The target was a bacterial 2-amino-4-hydroxy-6-hydroxymethyldihydropteridine pyrophosphokinase.

Target sequence: MPSFPTPTDPKARFVSTSSTSNTHHTSENAILIAFGANLPTDQYGAPAQTLKAALEHLAKDGDVLVDCVSSFYETAPVPVSDQPWYVNGVARLSTDLSAHDLLSRLHDVESEFGRVRRERNAARVIDLDLVAYGRELIAEDGGIQVPHPRMAERAFVLLPLRDVAPGWVHPVLNRSVEDLISDLPSDQQIRQQADR

Starting antibody Fv, numbered sequentially along each chain: VH: EVQLVESGGGLVQPGGSLRLSCAASGFTFDDYEMHWVRQAPGKGLEWVSAISAIRKITYYADSVKGRFTISRDNSKNTLYLQMNSLRAEDTAVYYCARALDGFFSHWGPFDVWGQGTLVTVSS VL: DIQMTQSPSSLSASVGDRVTITCQASQDRIYYVNWYQQKPGKAPKLLIYDASTLDTGVPSRFSGSGSGTDFTFTISSLQPEDIATYYCQQSQYLSLTFGQGTKVEIK

Computed backbone of the complex, before any changes:
């Protein structure tokens, strides 16, 4: 199984080729996506493997680099249901694509991976979402919204975001990721998936 | 068991104000994004406003922006809509709605609706 | 705003007929469309979300499909209790927008 470096992976070192001289490598200016899935696919198997394959596919043409991938987290469905728990994470990217073009690329990857078994399951196959694009603020009627409007409400975004961008500050709320986490309700059920 | 009950509708003159309430029961109100949707007599549905569960971030349709204020009191399980500078075209049945959550990439569908409260704006 | 255009605006059909309602989004790459049923004098009720997923307890005669711009809602065998107005809704981008509704009647 191919894998991406994580901040906490003891076998990998995060190697930044542009770390100290490039604004896209600081936590404050990070380009961040969130990902999630809770159903297997015929082609890739379990949700975590499907998500890894989706990230590889996102980066295949070389115009998007995956700099860092968070730990994967398991989260309970909300509202409570019989659906499997979700696997979630966040990735930090480097790219010259605009926020619009990046979002379009994410949707293309979702479409390619989004095989839905409608007769048997109500849950989604995979989601890829643009969370933040540096410090940009974009709010288009009927279109893109950056930062993502619901990102600050969810442990399954904030905990993995801290893994890859611990110094990140929300550009509208002006609050650090640590502060946002501290204010989350304690009843959002989430746990870090064991390393594999 | 899950229930939403709106109140506060009535007759009001143009330029007037009205405050709607929506009492929630049977579920953990604090977990859900809440919305207002309206329906003019004999017409279709129109989304009005949303408020997020935790940060209470508010969103408005252009037709009401600057005139309406959505709020919530999680300790009272109550959603509010303060409507100012009312116009004849604001005449509608106003529904509160709970959004089904669990999805990051889009807004949830409205899985629970109240029965609505009528607002009439007329001279 | 993304406009959702429903067709037809009304229809009459016999019990047992297959009924199809379409909904077209004014922009491409729409994946998250919901369908609601509203009976006279009542609040809307969610039937289908995310284009094709039936809500809990919804009869299997209801179905939905589509992505991109074109979405379809089908009642495979119309029943008397299905007299209602049906609305599509995109829930992908703000402002959230509904189709204008399709009134379904029994002949």
């Amino acid at each position: 199984m191919p894998s991406f470096p994580t901040p906490t992976d003891p076998k990998a070192r995060f190697v930044s080729t542009s770390s100290t001289s490039n604004t896209h490598h600081t936590s404050e200016n990070a380009i961040l996506i969130a990902f999630g899935a809770n159903l297997p696919t015929d082609q890739y198997g379990a949700p975590a493997q499907t998500l890894k394959a989706a990230l590889e596919h996102l980066a295949k043409d070389g115009d998007v680099l995956v700099d860092c991938v968070s730990s994967f987290y398991e989260t309970a469905p909300v509202p409570v249901s019989d659906q499997p728990w979700y696997v979630n994470g966040v990735a930090r990217l480097s790219t010259d694509l605009s926020a619009h073009d990046l979002l379009s690329r994410l949707h293309d990857v979702e479409s390619e991976f989004g095989r839905v078994r409608r007769e048997r399951n109500a849950a989604r196959v995979i989601d890829l979402d643009l969370v933040a694009y540096g410090r940009e603020l974009i709010a288009e009627d009927g279109g893109i919204q950056v930062p993502h409007p619901r990102m600050a409400e969810r442990a399954f975004v904030l905990l993995p975001l801290r893994d890859v961008a611990p110094g990140w500050v929300h550009p509208v709320l002006n609050r650090s990721v640590e502060d946002l986490i501290s204010d989350l309700p304690s009843d959002q059920q989430i746990r870090q998936q064991a390393d594999r | 068991e899950v229930q939403l009950v709106e109140s506060g509708g009535g007759l009001v003159q143009p330029g007037g104000s009205l405050r709607l309430s929506c009492a929630a029961s049977g579920f953990t109100f604090d977990d859900y994004e809440m919305h207002w949707v309206r329906q003019a007599p004999g017409k279709g549905l129109e989304w009005v406003s949303a408020i997020s569960a935790i940060r209470k971030i508010t969103y408005y349709a252009d037709s009401v922006k600057g005139r309406f204020t959505i709020s919530r009191d999680n300790s009272k399980n109550t959603l509010y809509l303060q409507m100012n500078s009312l116009r004849a075209e604001d005449t509608a049945v106003y529904y509160c709605a709970r959004a089904l959550d669990g999805f990051f990439s889009h807004w949830g569908p409205f899985d629970v609706w109240g029965q609505g409260t009528l607002v009439t704006v007329s001279s | 705003d993304i406009q959702m255009t429903q067709s037809p605006s009304s229809l009459s059909a016999s019990v047992g007929d297959r009924v199809t309602i379409t909904c077209q989004a004014s922009q491409d790459r729409i994946y998250y469309v919901n369908w609601y049923q509203q009976k006279p004098g009542k609040a809307p009720k969610l039937l289908i979300y995310d284009a094709s997923t039936l809500d809990t307890g919804v009869p299997s005669r209801f179905s939905g499909s589509g992505s991109g711009t074109d979405f379809t809602f089908t009642i495979s065998s119309l029943q008397p209790e299905d007299i209602a107005t049906y609305y599509c809704q995109q829930s992908q981008y703000l402002s959230l927008t509904f189709g204008q509704g399709t009134k379904v009647e029994i002949k």

All structures and binding outcomes here were predictions, untested by experiment.

Step 1 combined heavy R55T, I57D and F104H. R55 had formed a salt bridge with target D183, I57 had grazed target P149, and F104 had nestled among target A34, V131, M151, F156 and V157. The variant scored below the parent sequence and could not be placed reliably. Losing the bridge or putting polar histidine in a largely hydrophobic pocket may have been responsible.

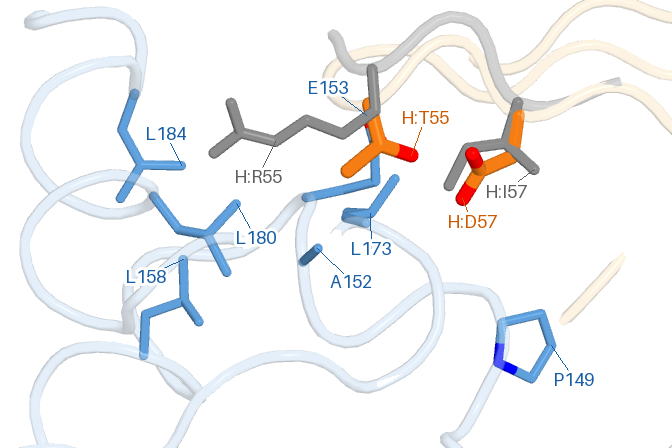
Heavy R55T and I57D overlaid on the parent pose near target P149, E153 and L180, with old side chains gray, new ones orange and target residues blue. Throughout, dashed lines are the polar contacts of just the one model drawn; the text counts only contacts that most of the models share.

Step 2 made heavy S52D, heavy F104Y and light D50E. S52 had hydrogen-bonded to target E153, F104 had filled the pocket, and D50 had paired with target R124. The result was inferior by the score, with an uncertain pose. An aspartate beside target E153 would be expected to repel it, and the pocket may have disfavored a hydroxyl.

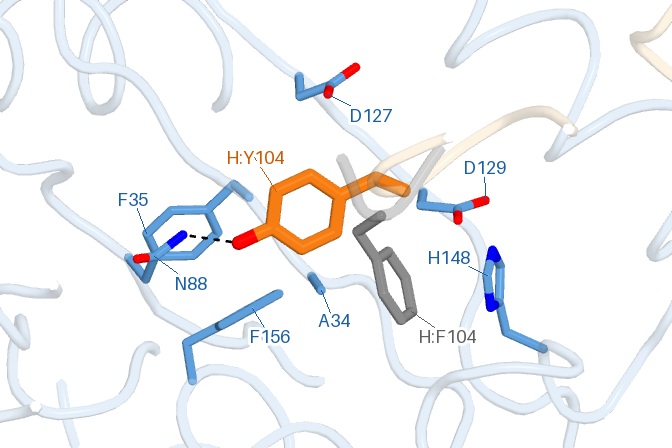
Heavy F104Y with target A34, D129, H148 and F156.

Step 3 paired heavy A53H with light D50E. A53 had bonded to target E153 through its backbone, and D50 had bridged to target R124. The changes were predicted to weaken binding. No dependable pose emerged, so crowding by histidine and a poor fit of the longer acid both remained possible.

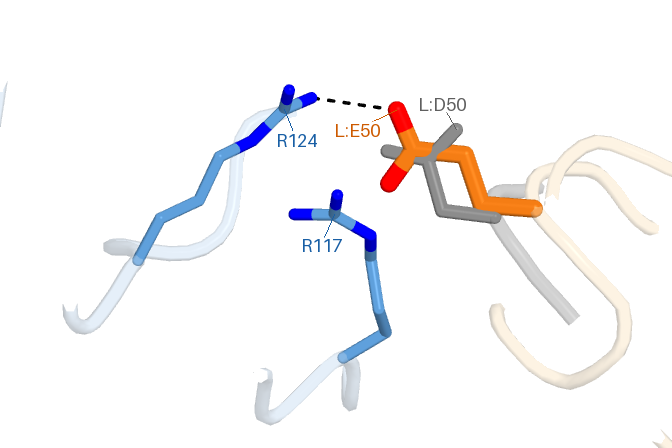
Light D50E beside target R117 and R124.

Step 4 introduced heavy S52T, heavy I57F and light T53N. S52 had bonded to target E153, while I57 and T53 had only brushed target P149 and A122, respectively. This variant scored far above the parent sequence and replaced it. T52 kept the hydrogen bond, N53 lightly touched target E119, and F57 settled against target H170, V172 and L173. Covering that largely nonpolar patch with a ring was the likeliest gain, though no change was tested alone.

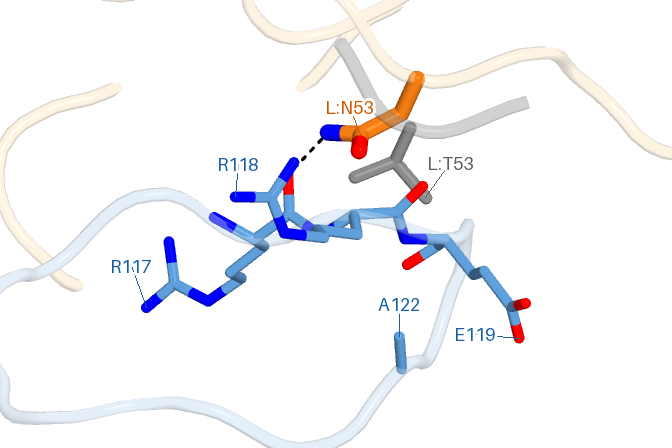
Light T53N near target R117, E119 and A122.

Step 5 tried heavy F103G and light N53D. In the new parent sequence, F103 occupied the pocket at target A34, F156 and V157, and N53 skimmed target E119. The score was about level, and the parent sequence was kept. G103 made little contact and D53 none that lasted. The pose shifted, and heavy F104 gained backbone bonds to target H148 and R150, perhaps compensating for the missing ring.

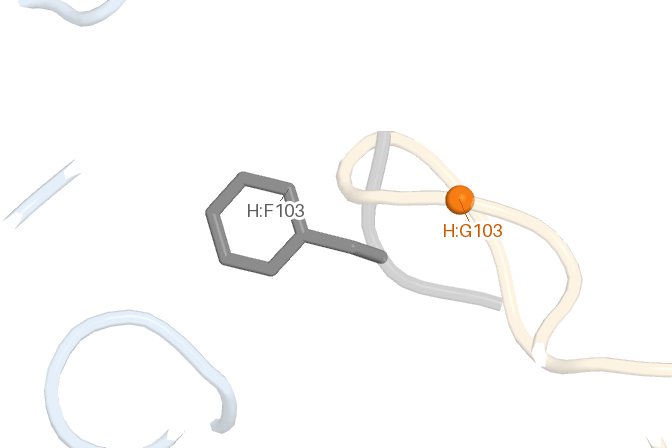
Heavy F103G, with the parent overlaid on the variant's pose and no target residue near enough to draw.

Step 6 made heavy I54M and light Y31S. I54 had rested on target E153 and P185, and Y31 had had only marginal contact with target S111. The pair was inferior by the score. M54 additionally reached target D183, and S31 bonded to target R124. However, the pose moved and heavy F103 left target F156, which may have outweighed those gains.

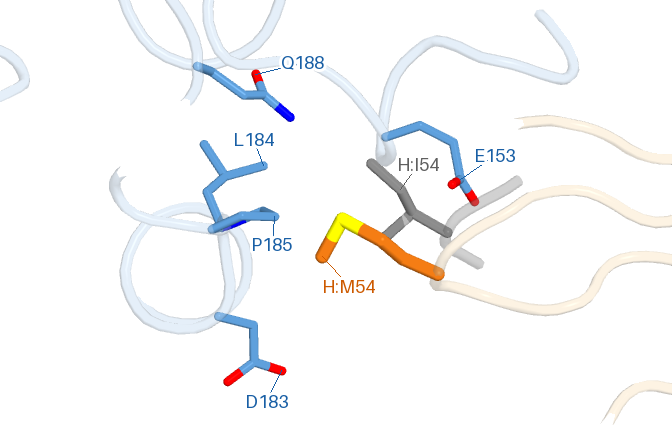
Heavy I54M with target E153, D183 and P185.

Step 7 brought in light R29E and I30R. R29 had bridged to target D108 and bonded to the backbone of target S104, whereas I30 had no stable contact. Binding was predicted to strengthen, and both changes were carried forward. E29 made no lasting contact, but R30 lay against target H107, hydrogen-bonded to it and formed a salt bridge with target E110. The positive charge was apparently better placed one position along.

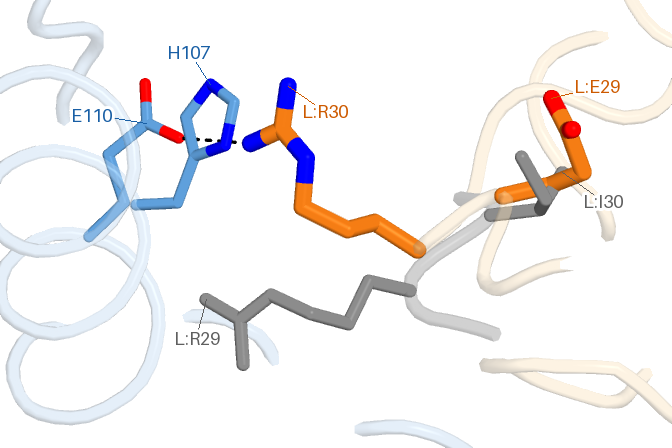
Light R29E and I30R near target H107 and E110, with the parent overlaid on the variant's pose.

Step 8 combined heavy F103G with light Y93R and L94A. F103 had contacted target F156 and V157, Y93 had covered target G142 and G143, and L94 had shared a backbone bond with target G142. The variant scored far below the parent sequence. A94 kept that bond, G103 bonded to target R150, and R93 gained a salt bridge with target D129. Since F103G had been tolerated in step 5, suspicion fell more on the light changes, especially the loss of a flat ring against the glycines.

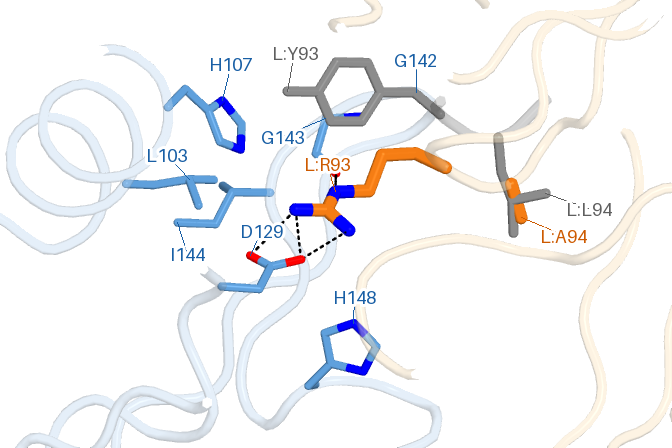
Light Y93R and L94A near target D129, G142 and G143.

Step 9 made light N53Y and Y93T. N53 had just reached target N121 and A122, and Y93 had lain across target G142 and G143. The changes were predicted to weaken binding greatly. Y53 fitted more closely and bonded to the backbone of target A123, but T93 covered only target G142, and heavy F57 lost target V172. Both replacements of Y93 had accompanied large drops, suggesting that its ring mattered, although neither was isolated.

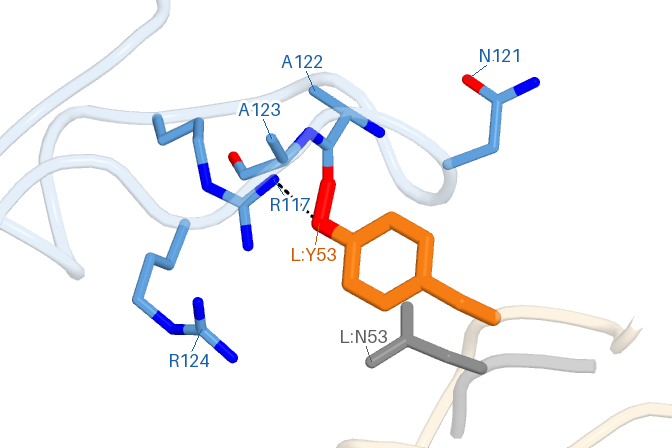
Light N53Y with target N121, A122 and A123.

Step 10 tested heavy F103G and F104P. F103 had touched target F156 and V157, and F104 had touched target A34, D127, D129 and V157. The design was inferior by the score. G103 made a backbone bond to target R150, and P104 took over the contact with target F156. A small proline probably could not fill the space of two aromatic rings.

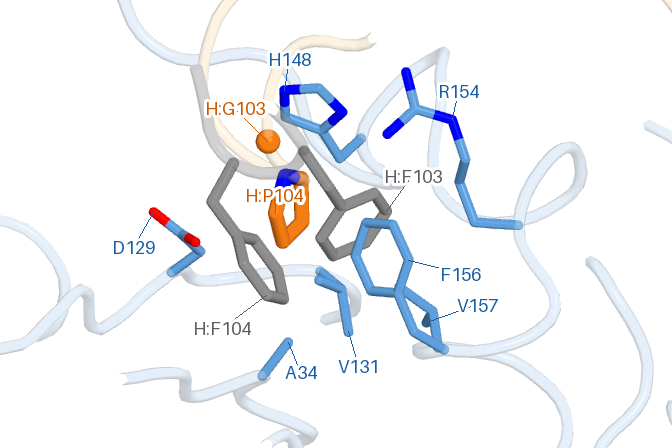
Heavy F103G and F104P among target A34, D129, F156 and V157.

Step 11 introduced light R30Y and L94Y. R30 had engaged target H107 and E110, and L94 had bonded to the backbone of target G142. The pair scored below the parent sequence. Y94 kept its bond and added contact with target Q145 and P149. Y30 still leaned on target H107 but lacked the hydrogen bond and salt bridge, and light D1 and S95 lost their bonds to target D141. The added nonpolar contact seemingly did not repay these polar losses.

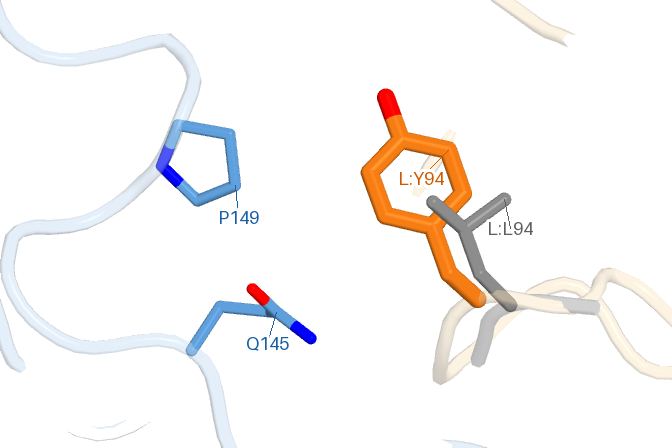
Light L94Y beside target Q145 and P149.

Step 12 made light L54Y and S95A. L54 had no persistent contact, and S95 had bonded to target D141 through both backbone and side chain. The variant was superior by the score and became the parent sequence. A95 retained the backbone bond, while Y54 lay against target R120 and made a backbone bond to target N121. Heavy F104 also gained contacts with target R124 and L128. The tyrosine plausibly supplied a new anchor, since aromatic rings sit well against arginine.

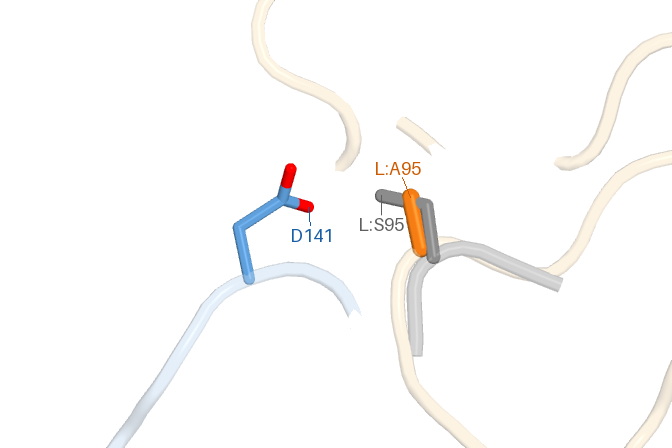
Light S95A next to target D141.

Step 13 paired heavy Y32V with light Y54Q. Y32 had rested on target P79, and Y54 had held target R120 and N121. Binding was predicted to weaken. Neither replacement kept a steady contact, and a regained salt bridge from light D50 to target R124 was not enough to compensate. One or both rings probably contributed useful surface.

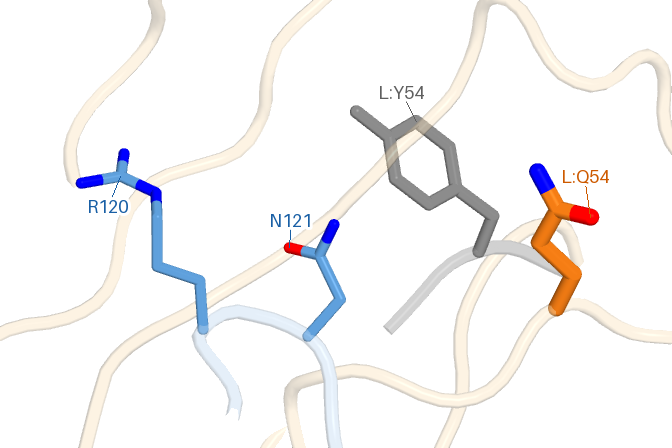
Light Y54Q near target R120 and N121.

Step 14 combined heavy F103Y with light Y32W and A95E. F103 had sat among target A34, H148, M151, F156 and V157, Y32 had hydrogen-bonded to target R124, and A95 had made a backbone bond to target D141. The result scored below the parent sequence. Y103 lay outside the pocket, W32 touched target R124 without the hydrogen bond, and E95 lost the bond to target D141. The pocket may have rejected the hydroxyl, and the glutamate may have been repelled by the target's aspartate.

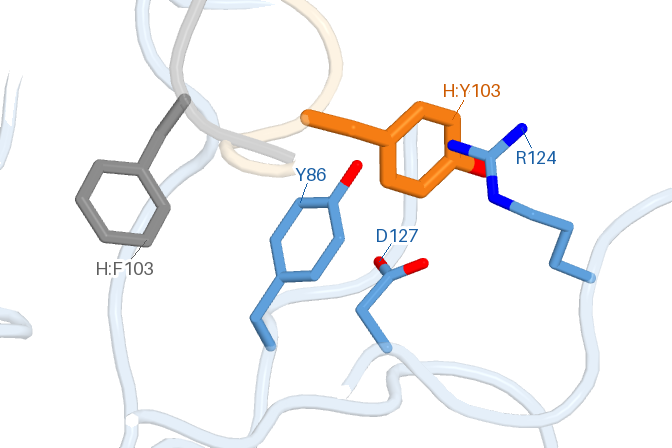
Heavy F103Y near target Y86, R124 and D127, with the parent overlaid on the variant's pose.

The best design was that of step 12, which scored far above the start and had a confidently predicted interface. It carried heavy S52T and I57F with light R29E, I30R, T53N, L54Y and S95A.

Final sequence: VH: EVQLVESGGGLVQPGGSLRLSCAASGFTFDDYEMHWVRQAPGKGLEWVSAITAIRKFTYYADSVKGRFTISRDNSKNTLYLQMNSLRAEDTAVYYCARALDGFFSHWGPFDVWGQGTLVTVSS VL: DIQMTQSPSSLSASVGDRVTITCQASQDERYYVNWYQQKPGKAPKLLIYDASNYDTGVPSRFSGSGSGTDFTFTISSLQPEDIATYYCQQSQYLALTFGQGTKVEIK

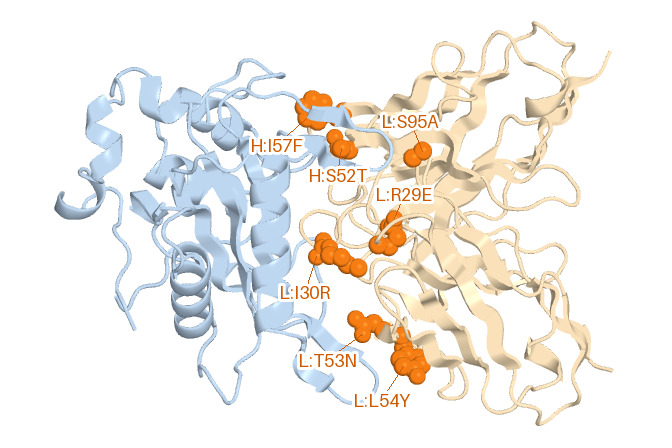
The final complex, with the target pale blue, the binder pale orange and side chains differing from the start as orange spheres.

The predictions favored aromatic rings at several sites, though changes were always tested in groups. Heavy F103 and F104 occupied the pocket running from target F156 and V157 to A34 and D129. Heavy F57 covered target H170, V172 and L173, light Y93 lay on target G142 and G143, and light Y54 met target R120. Around these, the favored design placed arginines at heavy 55 and light 30 against target D183 and E110, and a small neutral hydrogen-bond donor at heavy 52 against target E153. Light 94 and 95 contributed through backbone bonds, and alanine sufficed at 95.

The predictions disfavored variants that put polar rings at heavy 103 or 104, removed both phenylalanines, replaced light Y93 or R30, or placed acids next to target E153 or D141. New contacts generally did not pay when established ones were given up to make them.